Student: One glutamate on a helix of the target, a DUF86 domain-containing protein from Bacteroidales, meets every CDR loop of this nanobody.

The target sequence is: MREKVRDKGRLEHILEQLQNVESFLSGKTLADLQADKILQYAVIKSIEIIGEAAYMLSNEFRTQHSEVEWDGIIRMRHVLVHGYYQISVPLVWSIIEEDLPSFKEQIVKLLEITNTSRQTF

The starting nanobody is: EVQLVESGGGLVQPGGSLTLSCAASGFTFSIGTMAWYRQAPGKKRELVAGIFRSGDTFYMDSVKGRFTISRDNAKNSVYLQMNSLRAEDTAVYYCAAKSSGGILGFDYWGQGTLVTVSS

Modelled complex:
Amino acid sequence: MREKVRDKGRLEHILEQLQNVESFLSGKTLADLQADKILQYAVIKSIEIIGEAAYMLSNEFRTQHSEVEWDGIIRMRHVLVHGYYQISVPLVWSIIEEDLPSFKEQIVKLLEITNTSRQTF
Amino acid sequence: EVQLVESGGGLVQPGGSLTLSCAASGFTFSIGTMAWYRQAPGKKRELVAGIFRSGDTFYMDSVKGRFTISRDNAKNSVYLQMNSLRAEDTAVYYCAAKSSGGILGFDYWGQGTLVTVSS
Repeated sequence: MREKVRDKGRLEHILEQLQNVESFLSGKTLADLQADKILQYAVIKSIEIIGEAAYMLSNEFRTQHSEVEWDGIIRMRHVLVHGYYQISVPLVWSIIEEDLPSFKEQIVKLLEITNTSRQTF
Repeated sequence: EVQLVESGGGLVQPGGSLTLSCAASGFTFSIGTMAWYRQAPGKKRELVAGIFRSGDTFYMDSVKGRFTISRDNAKNSVYLQMNSLRAEDTAVYYCAAKSSGGILGFDYWGQGTLVTVSS
């Protein structure tokens, strides 16, 4: 069931996890990520939460904001984990550096829009 | 439509060198990460080397110091310089590319070029 409050909550969870990934990787290099299995799991878990929150957005919200690659966001864990247990660390790094910053900007804009729309009456 | 076409494969003696090229066509903006994969007969395809949009590179351990990946954005091309080739480097080599800003992994693949290292 779609609800504007629930969609906003999902966007807030996504933003929180994007900020967590930035914090986990602050001052880190690809070599650091390759050497640190715990860091790899933390980043992958945040990515899973982002995908789950995006999946739980209402169909109406996702259709209304189709400029976001929702299907890619929802499934990005499957892209990053090859086989049933292997993490593709270079591809994780590629997604973080090349794709997540623009996605974060999109999420911030959507939160601004959601807040403005709620201010009627 | 994006196409990736590899070239430069062939037969080479152990210790020799080859340069692989991959030309990308059919797109209108910068590609994200590009990579080379290889598949030896009866083996799984494996990542060999990659180059991020930033220009930073990464390599599998067994090729580090022997292979060099580079890209030429003006030509939309990626290259793999392979030096000190060994019999275990024999494989079909595939070029792969990820779209920038899309979160879908390597969406574009070439048809492959065969490298054979033998006496």

How do they fit together?

Tutor: That glutamate is E98, numbering each chain sequentially rather than by an antibody scheme. Binder T33 and R53 hydrogen-bond to it, and binder K98 forms salt bridges with it and neighbouring D99. Binder L47, F52 and F58 gather around target P90. All structures and outcomes here are predictions, with no affinity measurements behind them.

Student: In CDR3, binder I103 rests against target I73, M76, I95 and D99. What does I103->H do?

Tutor: It is predicted to be tolerated, and the reference, our best design so far, stays unchanged. Histidine trades those contacts for target E69, while binder T33 and K98 lose their hydrogen bonds to target S94. The new contact may offset the losses.

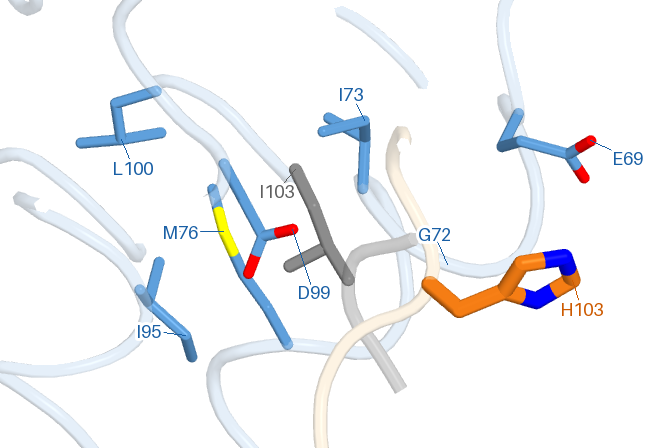
I103->H, with the old side chain gray, the new one orange, and target residues including E69, I73 and M76 blue. The close-ups each come from a single predicted structure, whose polar contacts are dashed; only those that persist from model to model count as bonds in the text.

Student: And I103->M, replacing the same isoleucine?

Tutor: This mutant ranks higher and becomes the reference. Methionine keeps target I73, M76 and D99, gives up I95, and adds G72, L100 and F103. Its longer, flexible side chain probably reaches further into this largely hydrophobic patch.

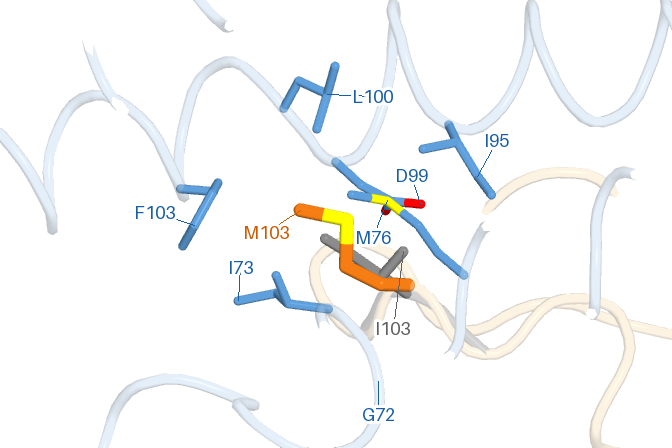
I103->M among target G72, I73, M76, I95, D99, L100 and F103.

Student: Binder T33, in CDR1, hydrogen-bonds to target S94 and E98 and also has a backbone bond to E98. What about T33->Y?

Tutor: That is a predicted loss. Tyrosine lies against target P90, L91 and S94 and keeps the backbone bond, but threonine's side-chain bonds go, as does binder K98's bond to S94. The added packing apparently cannot replace them.

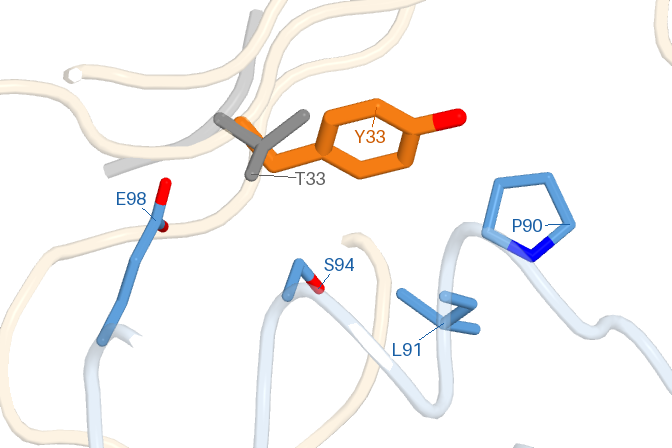
T33->Y beside target P90, L91, S94 and E98.

Student: With target E98 as that threonine's partner, how does T33->R fare?

Tutor: It ranks far lower, and the model cannot place the nanobody reliably. Arginine complements glutamate in charge, but may be too long for the space threonine occupies.

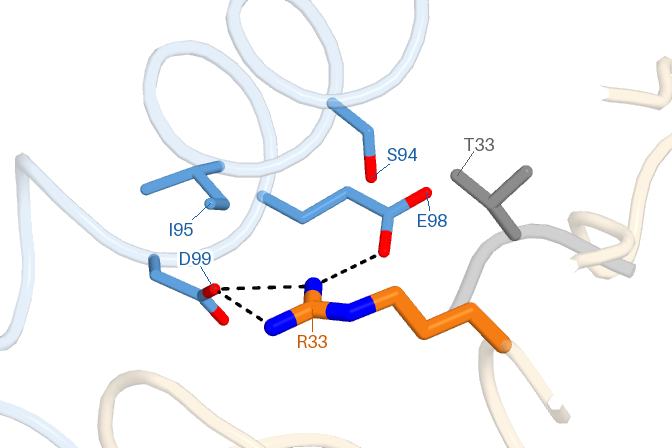
T33->R with target S94, I95, E98 and D99.

Student: T33->V keeps the branched shape beside target S94 and E98. What happens?

Tutor: The predicted loss is large, and no trustworthy arrangement emerges. Valine has a methyl where threonine has its hydroxyl, which suggests that the hydroxyl's bonds matter and shape alone is insufficient.

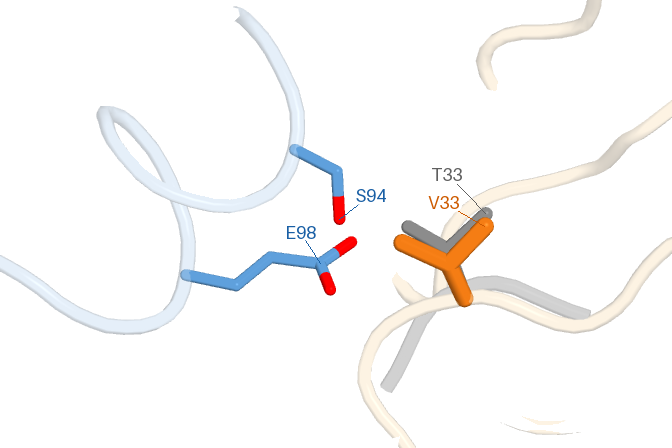
T33->V laid onto the reference's pose, beside target S94 and E98.

Student: In CDR2, binder F52 touches target L30, P90, W93 and S94. How about F52->K?

Tutor: That mutant is much less likely to bind, by the model, and its placement is uncertain. This mostly nonpolar surface presumably suits a broad aromatic ring better than a slender chain whose charge is costly to bury.

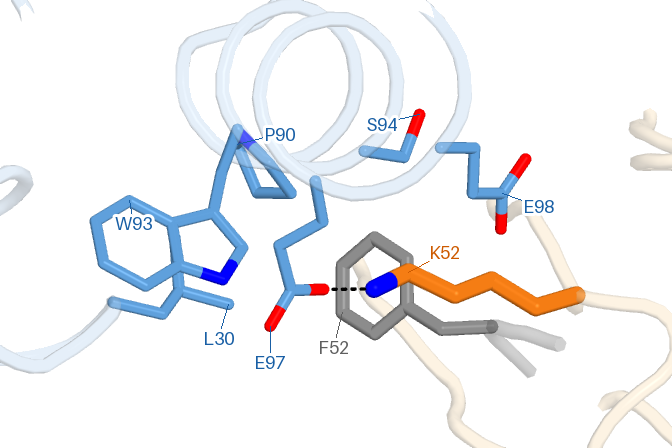
F52->K near target L30, P90, W93 and S94.

Student: Back at the threonine bonded to target S94 and E98, what does T33->S give?

Tutor: A large predicted loss, with no dependable structure. Serine retains a hydroxyl, so that group alone is not enough either. Threonine's methyl may hold the hydroxyl in a useful orientation.

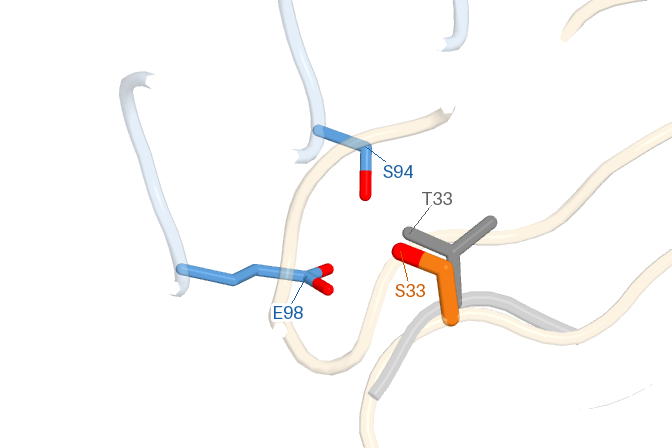
T33->S superimposed on the reference's pose, with target S94 and E98.

Student: And T33->L, facing those same partners?

Tutor: It underperforms in silico. Leucine leans on target S94 and preserves the backbone bond to E98, but its side chain cannot hydrogen-bond, which probably accounts for the loss. The contacts do not explain why leucine and tyrosine cost less than valine or serine.

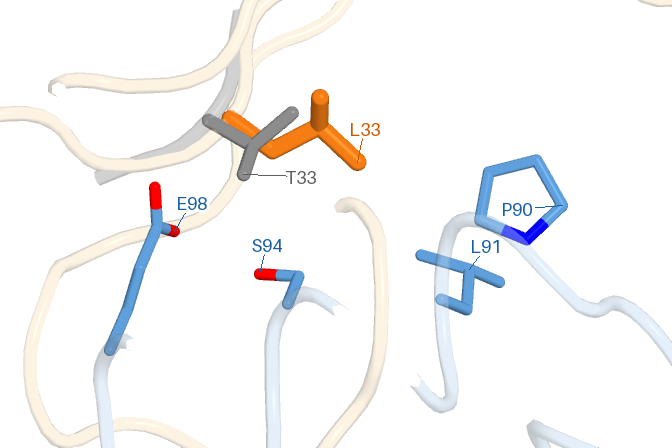
T33->L alongside target P90, L91, S94 and E98.

Student: Binder G105, in CDR3, only grazes target V79 and L91. What follows from G105->A?

Tutor: The edit is predicted to be damaging. Alanine settles against target L91, while binder T33 and K98 lose their hydrogen bonds to S94. The methyl may shift the loop, though I103->H loses those same bonds and is tolerated, so they are not a full explanation.

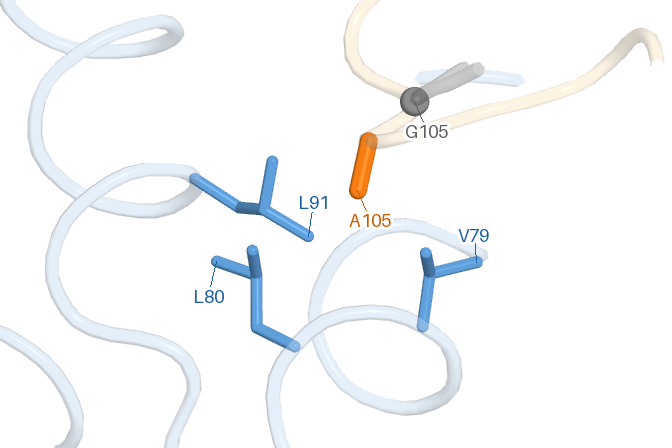
G105->A near target V79, L80 and L91.

Student: In the same loop, binder G101 has a backbone hydrogen bond to target D99. What about G101->K?

Tutor: It ranks about level with the reference and is not carried forward. The bond disappears and lysine just brushes target E69. Attraction to the acidic surroundings might compensate.

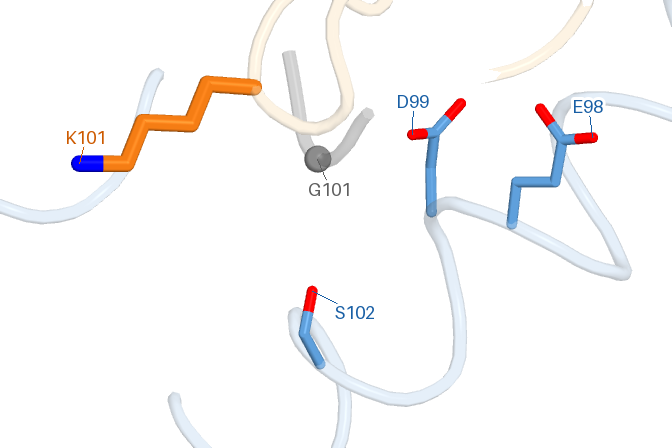
G101->K with target E98, D99 and S102.

Student: Next door, binder G102 lightly touches target E69, G72 and D99. How does G102->K do?

Tutor: It outperforms the reference in silico and is kept alongside M103. Lysine itself only skims target E69 and D99, but binder G101 gains a backbone-to-backbone hydrogen bond with target E98, and binder L104 leaves target G72. The benefit may come from a less flexible, repositioned loop and from positive charge near acidic residues.

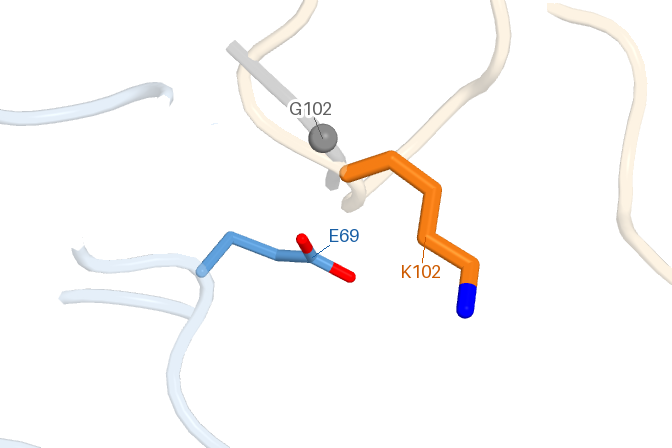
G102->K beside target E69.

Student: Binder K98, in CDR3, contacts target L91, hydrogen-bonds to S94, and forms salt bridges with E98 and D99. What does K98->E do?

Tutor: It is predicted to be severely damaging, leaving the binding geometry unresolved. Reversing the charge would replace the salt bridges with repulsion from target E98 and D99, which is the likely cause.

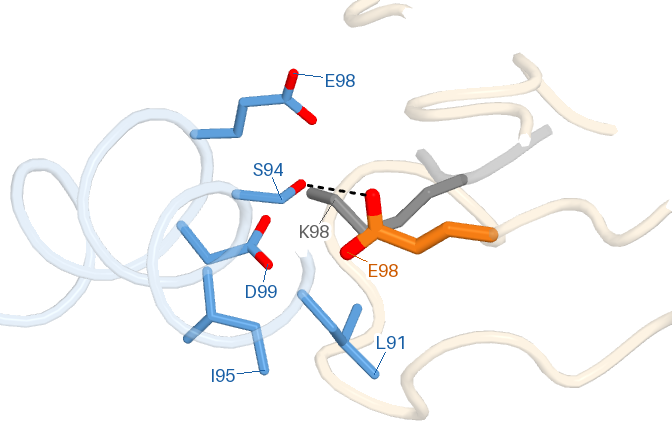
Binder K98->E facing target L91, S94, I95, E98 and D99.

Student: In this reference, binder T33 still bonds to target S94 and E98. What about T33->N?

Tutor: It ranks far lower, with no convincing fit. Asparagine can donate and accept hydrogen bonds, but its flat amide probably presents them at unsuitable distances and angles.

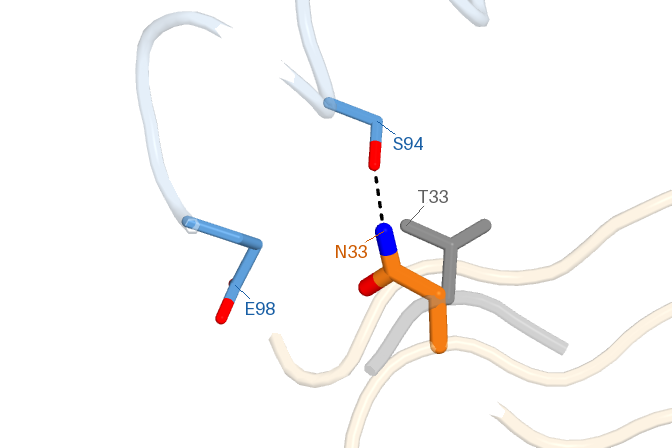
T33->N next to target S94 and E98.

Student: And T33->K, exchanging the hydroxyl that meets those residues for an amine on a long chain?

Tutor: The model finds it much less likely to bind and settles on no clear pose. As with arginine, a complementary charge seems unable to substitute for threonine's compact fit.

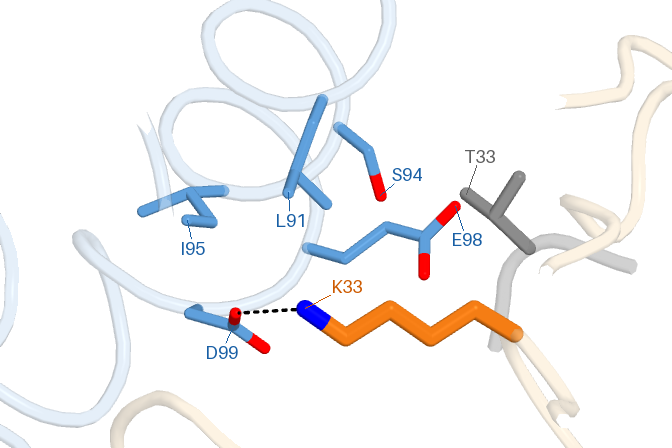
T33->K among target L91, S94, I95, E98 and D99.

Student: What if T33->H offers target S94 and E98 a polar ring?

Tutor: The predicted loss is large, and the contacts are too uncertain to describe. The rigid ring may be unable to put a nitrogen where the hydroxyl sits.

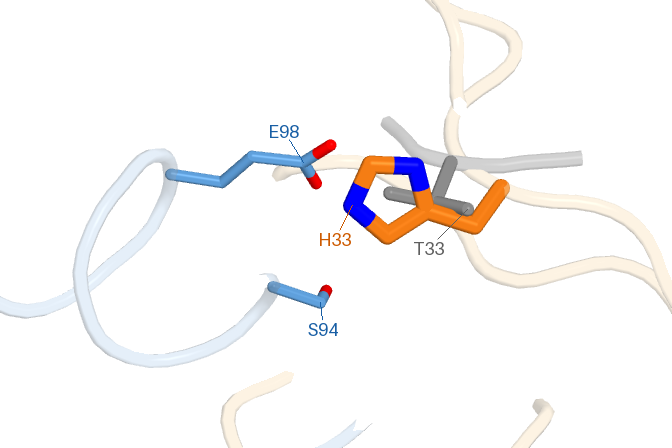
T33->H with target S94 and E98.

Student: Binder K102 sits at the fringe of target E69 and D99. How does K102->Y compare?

Tutor: It ranks lower, so lysine stays. Tyrosine rests on target E69, and binder L104 returns to target G72. More contact is not necessarily better: removing the positive charge, or changing the loop's shape, plausibly outweighs it.

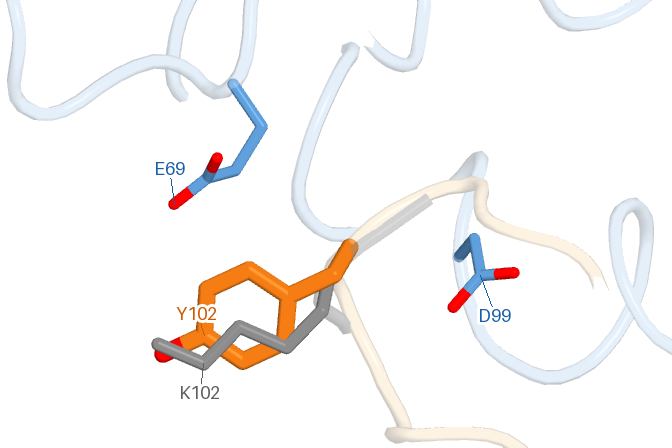
K102->Y near target E69 and D99.

Student: And T33->Q, at the threonine linking target S94 and E98?

Tutor: It underperforms badly in silico and yields no reliable complex. Glutamine's amide probably reaches too far to reproduce threonine's bonds.

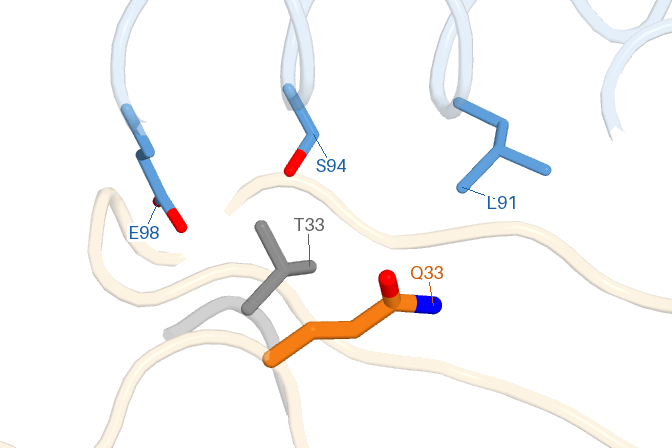
T33->Q beside target L91, S94 and E98.

Student: Which design comes out on top?

Tutor: The one carrying G102->K/I103->M, which ranks far higher than the start, with moderate confidence in its predicted interface.

Its sequence is: EVQLVESGGGLVQPGGSLTLSCAASGFTFSIGTMAWYRQAPGKKRELVAGIFRSGDTFYMDSVKGRFTISRDNAKNSVYLQMNSLRAEDTAVYYCAAKSSGKMLGFDYWGQGTLVTVSS

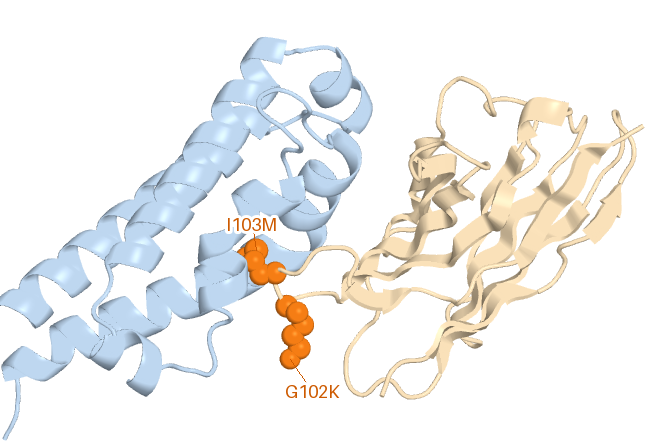
The whole final complex, with the target pale blue, the binder pale orange, and the side chains from G102->K/I103->M as orange spheres.

Student: So what does this target want from a binder?

Tutor: The predictions favor a polar centre with hydrophobic contacts on either side. At the centre, binder T33 and K98 engage target S94 and E98, with the lysine also pairing with D99. Position 33 appears to need both threonine's hydroxyl and its branch, since every replacement tried ranks lower. On one side, aromatic binder F52 covers target L30, P90 and W93, with binder L47 and F58 also meeting P90. On the other, flexible binder M103 reaches target I73, M76, L100 and F103. Near target E69 and D99, lysine is favored over glycine or tyrosine at binder position 102.

The predictions argue against replacing binder T33, making position 98 acidic, exchanging the ring at 52 for lysine, or enlarging G105 even to alanine. Positive charge is favored only in particular places: a new lysine is predicted to be advantageous at binder position 102, tolerated at 101, and severely damaging at 33.